The target was a CULT domain-containing protein from Thermodesulfobacteriota, possibly just one domain of the full protein: MYAFRNGGRQGDETTPSVRQKIEKKAGEDEALFCKSCSNRITHRDQTISVSGSHTHTFFNPDGIVFELGCFRNAPGCLPAGEVTSEFTWFSGHVWCFALCRVCGVHLGWHYEMGESVFLGLILARLRE

The starting binder was a 112-residue nanobody: EVQLVESGGGLVQAGGSLRLSCVASGITSSYNMIAWYRQPPGNERDWVATILGSSGVYADSVKGRFTVSRDNAKNTLYLQMNSLEPEDTATYYCWDGDYEIWGQGTLVTVSS

Here is the predicted structure of the unmutated complex.
Amino acid sequence: MYAFRNGGRQGDETTPSVRQKIEKKAGEDEALFCKSCSNRITHRDQTISVSGSHTHTFFNPDGIVFELGCFRNAPGCLPAGEVTSEFTWFSGHVWCFALCRVCGVHLGWHYEMGESVFLGLILARLRE
Amino acid sequence: EVQLVESGGGLVQAGGSLRLSCVASGITSSYNMIAWYRQPPGNERDWVATILGSSGVYADSVKGRFTVSRDNAKNTLYLQMNSLEPEDTATYYCWDGDYEIWGQGTLVTVSS
Repeated sequence: MYAFRNGGRQGDETTPSVRQKIEKKAGEDEALFCKSCSNRITHRDQTISVSGSHTHTFFNPDGIVFELGCFRNAPGCLPAGEVTSEFTWFSGHVWCFALCRVCGVHLGWHYEMGESVFLGLILARLRE
Repeated sequence: EVQLVESGGGLVQAGGSLRLSCVASGITSSYNMIAWYRQPPGNERDWVATILGSSGVYADSVKGRFTVSRDNAKNTLYLQMNSLEPEDTATYYCWDGDYEIWGQGTLVTVSS
């Protein structure tokens, strides 16, 4: 999530912006968290491309738009519900829902084709 | 436009049963994810159960006591609550995971 705004100005606009500097240490990977409860869901190093892209935009039967990111693993997710091929967005894959393991919020879908498994996670429901 | 309206709350004695309803309007897909949450007095909302198609997924605290079901002809989801305990006292809400909307809630009070 980008940036905060200090709406409570204390009379000086020369804020110490250097304290906002983000340093990434060598070898450190960034985790992704459930936006609703902050449970750790997955990591940037789990990012994969499926059908030529990491990100995909799809519509469900009700016309709701989802922007998914594809991940090899997401240990913070709980695969849930019936496995089905109905309305699958990834040809050849069956799917079930993926919920946050802690708070139960719908985070995306668990996909399988043979031994291949990945998660399509709704990026708007994750935070860095 | 999508709306969720809960009903069926009330006062019930420990060990009793109660069935809550969540009427959903504007939802056309049986694969929409709808969940039950509860907010005990003075506490945050806790997840209770989720219905996914015809299957239910449950929080550990309610497994074996609560059952979710769906009647698609009535656009209604049910939460059957059995073996109620005073700790189940809360305002119960349904939530639609696709539309990200909440119902207004229905109060359940379990007395000892």

The site combined hydrophobic strand residues of the target (I64, F66, A80, F97, L99) with acidic loop residues (D62, E86) and a helical R125. The nanobody's CDR1 reached D62, E86 and F87, its CDR2 lay over A80, F97 and L99, and its CDR3 met N60, I64, F66 and R125. Framework residues touched the target's loop at C103 and G104. Numbering runs sequentially along each chain and follows no antibody scheme.

All structures and effects on binding here came from computer prediction, not from laboratory measurement. Each step edited the best design so far, called the parent.

## Step 1: Y99 in CDR3

With Y99->S, the nanobody was predicted to bind worse. The tyrosine had rested against the target's I64, and serine is probably too short and polar to cover that hydrophobic side chain. The variant could not be placed reliably, so its own contacts were unknown.

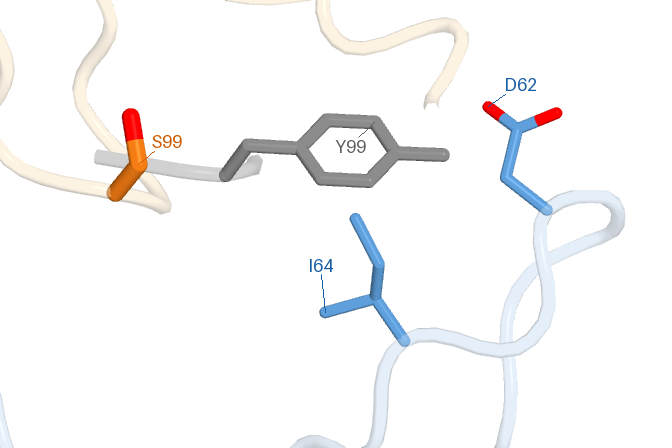
Y99->S near the target's D62 and I64, with the old side chain in gray, the new one in orange and target residues in blue. In every panel, a dashed line is a polar contact in that particular model; some don't hold up in repeat predictions, and the text doesn't count them.

## Step 2: T28 and E100

The pair T28->Y and E100->A was expected to give a much weaker binder. T28, in CDR1, had hydrogen-bonded to the target's D62, while E100, in CDR3, had formed a salt bridge with its R125. Alanine cannot pair with a charge, and tyrosine holds its hydroxyl much farther out than threonine does. Either could have hurt, and no dependable pose emerged to tell them apart.

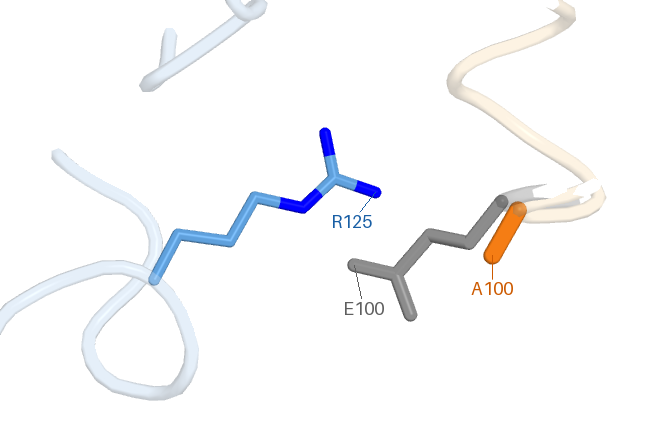
E100->A beside the target's R125, with the variant laid onto the parent's pose.

## Step 3: S29 and D98

The modelled interaction got weaker with S29->N and D98->Y. S29, in CDR1, had only grazed the target's P61 and D62. D98, in CDR3, had hydrogen-bonded to the target's N60 and packed against I64 and F66, though it sat near the like charge of D62. Tyrosine removed that charge but may have been too bulky to preserve the bond to N60. The pose was uncertain, and neither edit was tested alone.

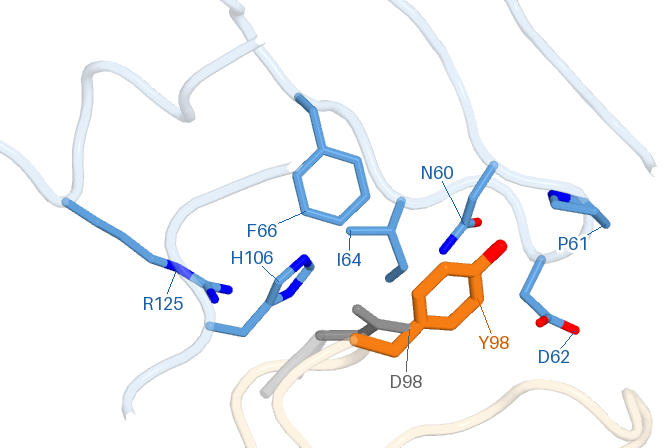
D98->Y among the target's N60, D62, I64 and F66.

## Step 4: D98 and Y99

Two prolines in CDR3, D98->P and Y99->P, were predicted to make the nanobody bind far more weakly. They removed the side chains that had met the target's N60, I64 and F66. Proline also restricts the backbone and lacks an amide hydrogen, so the loop may have changed shape, although there was no trustworthy structure to check.

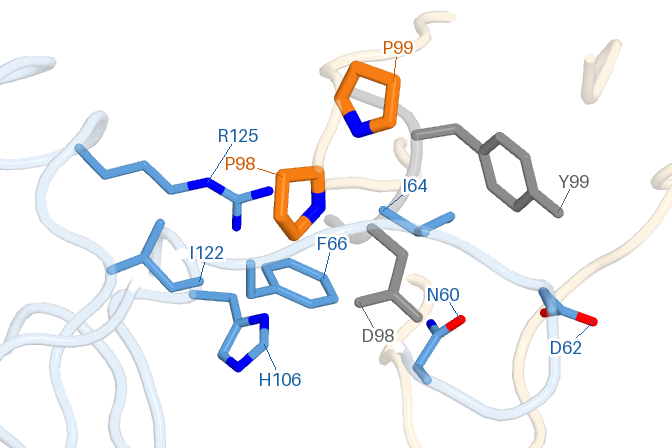
D98->P and Y99->P near the target's N60, D62, I64 and F66, with the variant laid onto the parent's pose.

## Step 5: Y31 in CDR1

Y31->I produced a design expected to be a weaker binder. The tyrosine had packed against the target's E86 and F87 and hydrogen-bonded to E86. Isoleucine has neither the hydroxyl nor the flat ring, so it plausibly gave up these contacts without replacing them. Where the variant sat remained unclear.

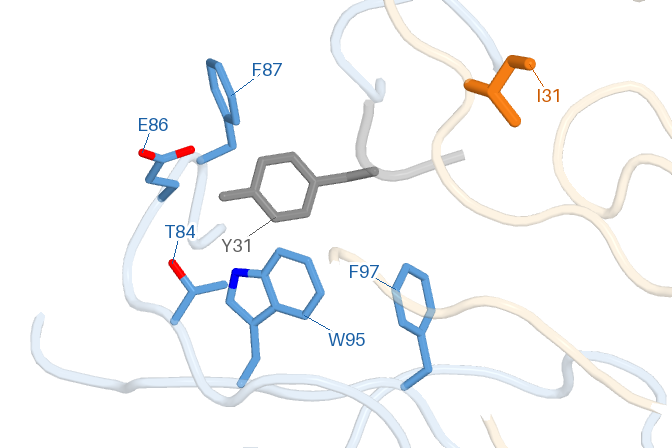
Y31->I near the target's E86 and F87, with the variant laid onto the parent's pose.

## Step 6: T28 and E100

After T28->K and E100->Q, the design was predicted to bind worse. Lysine might in principle have paired with the target's D62, as threonine had through a hydrogen bond, but no reliable pose showed this. Glutamine kept the shape of E100 without the charge that attracted the target's R125. Together with step 2, this suggested that the salt bridge mattered, although T28 changed both times too.

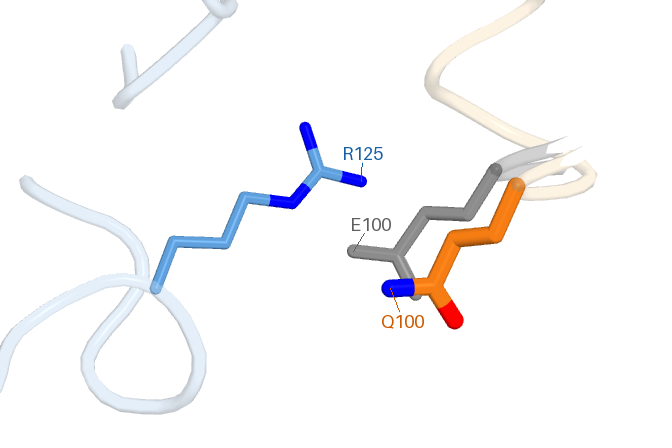
E100->Q beside the target's R125, with the variant laid onto the parent's pose.

## Step 7: V57 in CDR2

Swapping in leucine, V57->L, made the modelled interaction weaker. Valine had packed against the target's small A80. Leucine is also hydrophobic but reaches farther, so it may have crowded a close fit. With the variant's placement in doubt, that remained an inference.

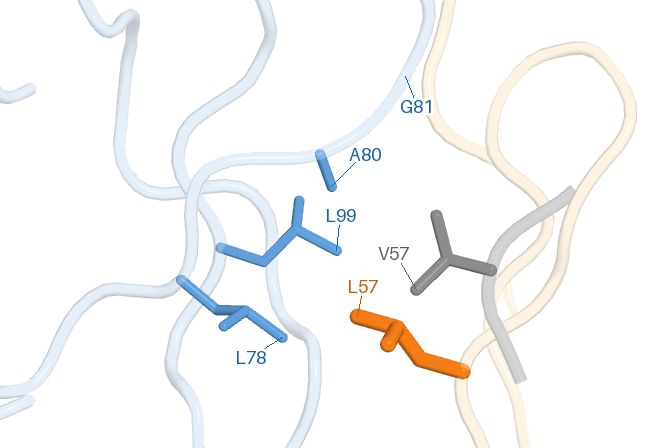
V57->L near the target's L78, A80, G81 and L99.

## Step 8: Y31 and Y99

Combining Y31->I with Y99->R left predicted binding about the same. I31 made no consistent contact, whereas the tyrosine had engaged the target's E86 and F87. R99 kept the packing against the target's I64 and added a salt bridge to D62. Since Y31->I alone had been unfavorable, the arginine probably offset the loss. The starting design remained the parent.

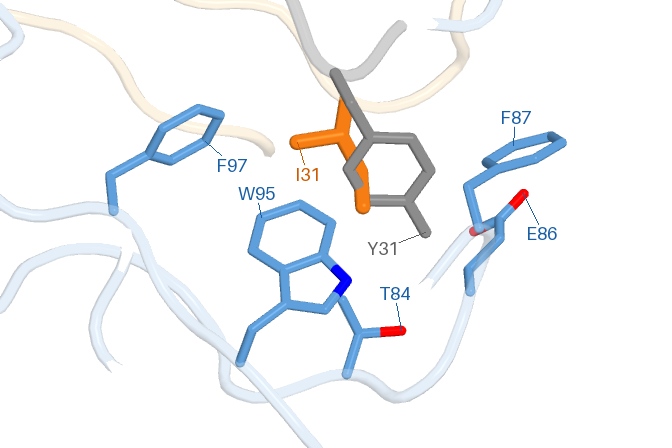
Y31->I near the target's E86, F87, W95 and F97.

## Step 9: L52 and G56

With L52->Q and G56->T, both in CDR2, the nanobody was predicted to bind far more tightly. L52 had lain against the target's A80, G81 and F97. Q52 instead packed against the target's W95, F97 and W109, and hydrogen-bonded to W109. Glutamine can lie along aromatic rings while its amide takes a polar partner, which would suit this cluster. T56 only brushed the target's G81 and F97, where glycine had made no lasting contact.

The rest of the interface adjusted. The binder's N32 gained a hydrogen bond to the target's N60, S29 settled against P61, and T50 met F97. Meanwhile the binder's Y31 lost its bond to E86, and Y37 and W47 let go of C103. The contacts pointed toward Q52, but the two edits were never separated. Both were carried into the new parent.

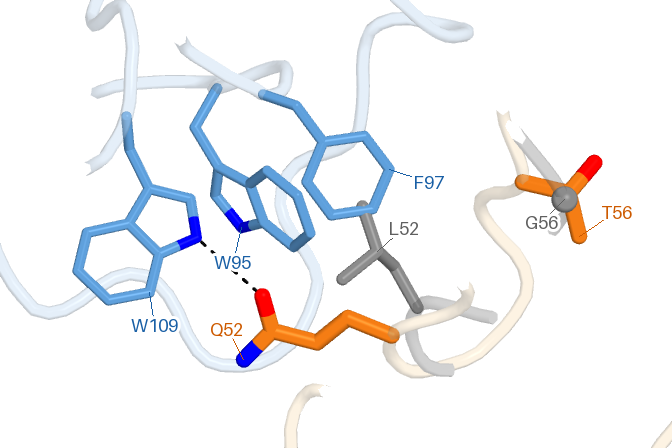
L52->Q and G56->T with the target's W95, F97 and W109, the old binder laid onto the new pose.

## Step 10: Y31 in CDR1

Y31->A was expected to make a stronger binder. By now the tyrosine had no hydrogen bond to the target's E86 and packed only against F87. Alanine kept that contact and also touched the target's P61, suggesting that a methyl group let the loop nestle closer. Elsewhere, the binder's V57 gained contact with G81, and S29 lost a backbone bond to D62. Unlike step 5, this edit removed a tyrosine that had already lost its polar role. The variant became the parent.

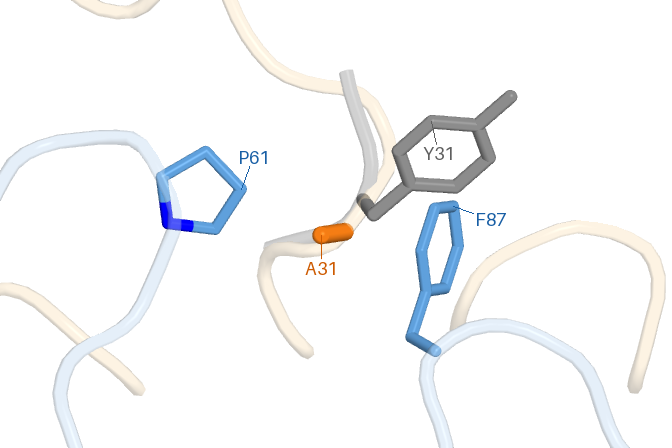
Y31->A beside the target's P61 and F87.

## Step 11: S30 and S55

The modelled interaction got much weaker with S30->G and S55->G. Position 30, in CDR1, barely reached the target's F87 either way. S55, in CDR2, had hydrogen-bonded to the backbone of the target's E82 and packed against its W95 and F97, while G55 merely skimmed F97. The lost packing was a plausible cause, though two glycines could also have loosened the loops.

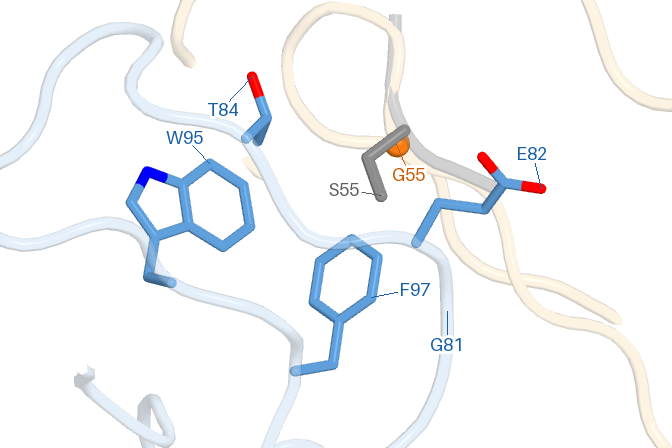
S55->G near the target's E82, W95 and F97.

## Step 12: G97 in CDR3

The single edit G97->S was predicted to make the design bind far worse. Glycine had hydrogen-bonded through its backbone to the target's R125. Serine kept that bond and added side-chain bonds to the target's H106 and R125, so the contacts did not explain the result. Perhaps the loop needed a backbone shape that glycine adopts more easily.

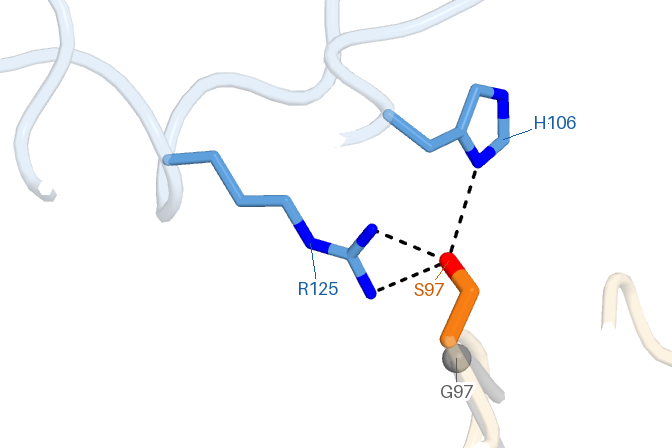
G97->S beside the target's H106 and R125.

## Step 13: S55 and V57

Two alanines in CDR2, S55->A and V57->A, were predicted to help the nanobody bind better. A55 gave up the hydrogen bond to the target's E82 but, unlike the glycine in step 11, still packed against the target's W95 and F97. That suggested the packing mattered more than the hydroxyl. A57 stayed on the target's A80 and F97 while leaving G81, consistent with the limited room inferred in step 7.

The binder's Y37 also gained packing and a hydrogen bond at the target's G104, and M33 gained contact with F97, while Q52 lost its packing on W109. Neither alanine could take the credit alone, and both went into the new parent.

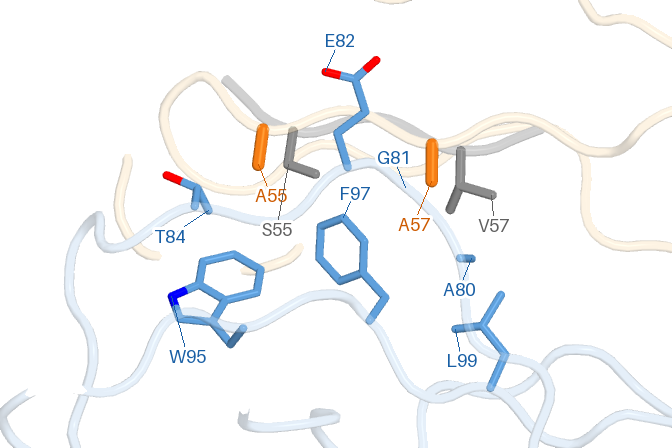
S55->A and V57->A near the target's A80, E82, W95 and F97.

## Step 14: A31 and Y99

A31->I with Y99->R was expected to bind about as well as the parent. I31 left the target's P61 and F87 and only grazed D62. Y99 had been hydrogen-bonding to the target's D62 and packing against D62 and I64, but R99 found no stable partner. The binder's N32 lost its bond to N60, while S30 gained one to D62 and Q52 regained its packing on W109. Those gains may have balanced the losses, but the contacts gave no clear account. The parent was kept.

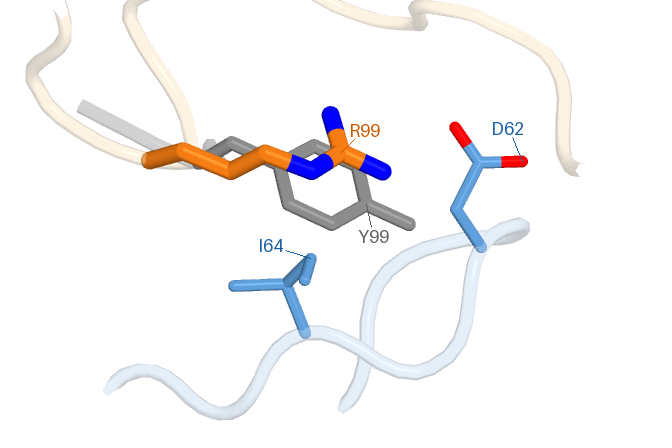
Y99->R near the target's D62 and I64.

## Step 15: T28 and Y99

Predicted binding hardly moved with T28->I and Y99->R. Threonine and isoleucine both sat at the fringe of the target's D62. R99 packed against the target's D62 and I64 and replaced tyrosine's hydrogen bond with a salt bridge, while the binder's S29 and N32 also gained bonds to D62. Arginine seemingly added little because tyrosine was already doing a similar job. Neither edit was carried forward.

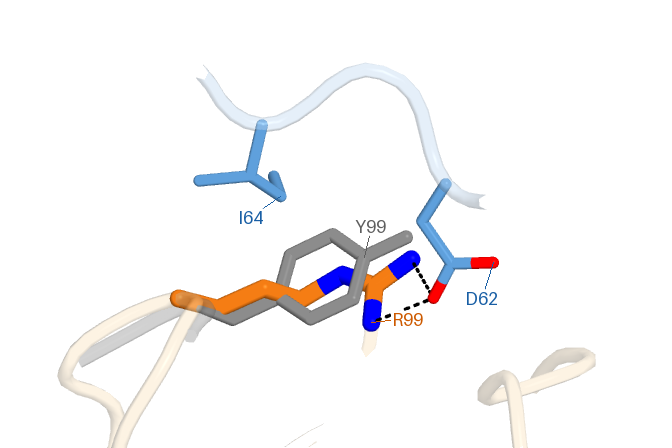
Y99->R beside the target's D62 and I64.

## Step 16: S29 and D98

S29->R and D98->I gave what was expected to be a much weaker binder. S29 had packed against the target's P61, but arginine made no lasting contact. D98 had hydrogen-bonded to the target's N60 and touched F66, whereas isoleucine met only I64. The pose shifted: the binder's A31 left P61 and F87, N32 lost N60, and W47 picked up A80. Losing the hold around N60 and P61 probably mattered, though either edit could have triggered it.

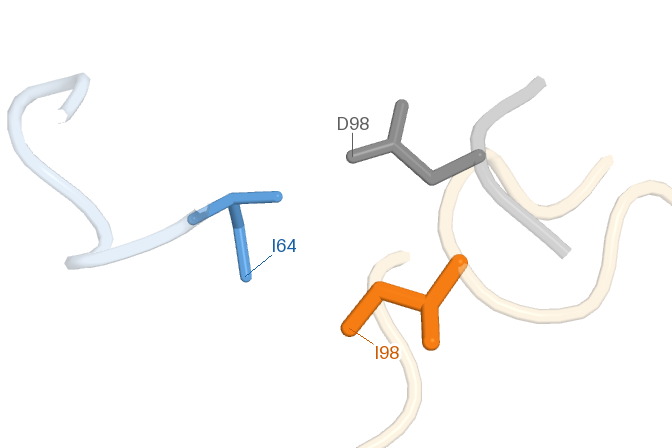
D98->I beside the target's I64, with the old binder laid onto the new pose.

## What this target wants

The best design came from step 13 and carried Y31->A, L52->Q, S55->A, G56->T and V57->A. It had a confidently modelled interface and was predicted to bind far more tightly than the start.

Its sequence was: EVQLVESGGGLVQAGGSLRLSCVASGITSSANMIAWYRQPPGNERDWVATIQGSATAYADSVKGRFTVSRDNAKNTLYLQMNSLEPEDTATYYCWDGDYEIWGQGTLVTVSS

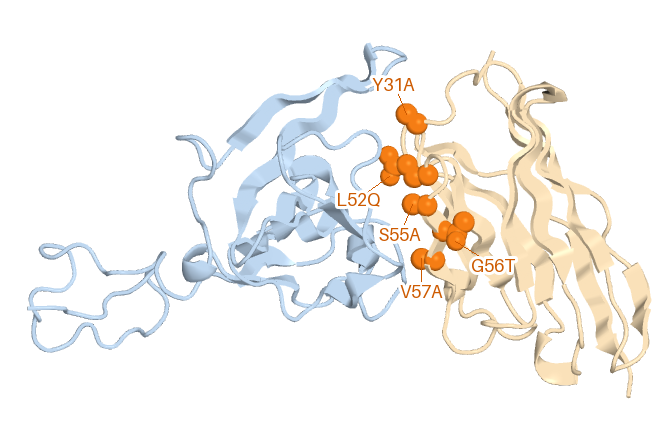
The final complex, with the target in pale blue, the binder in pale orange and the side chains that differ from the start as orange spheres.

The predictions favored a compact CDR2 against the target's aromatic cluster. The binder's Q52 hydrogen-bonded to W109, and Q52 and A55 covered the target's W95 and F97. Alanine also suited position 57 over the target's A80, and position 31 against P61 and F87. The binder's M33 and T50 added packing on F97, S54 bonded to E86, and framework residues Y37 and W47 held the target's G104.

Along the polar edge, they favored keeping the binder's N32 and D98 as partners for the target's N60, a small S29 against P61, and an acidic E100 against R125. Much of that evidence came from paired edits. Position 99 appeared to need a long side chain able to cover the target's I64 and reach D62, with tyrosine and arginine both serving.

The predictions disfavored serine in place of G97 or Y99, leucine at 57, prolines at 98 and 99, and glycines at 30 and 55 together. Extra hydrogen bonds did not guarantee better predicted binding, and small side chains that preserved close packing often fared better than larger ones.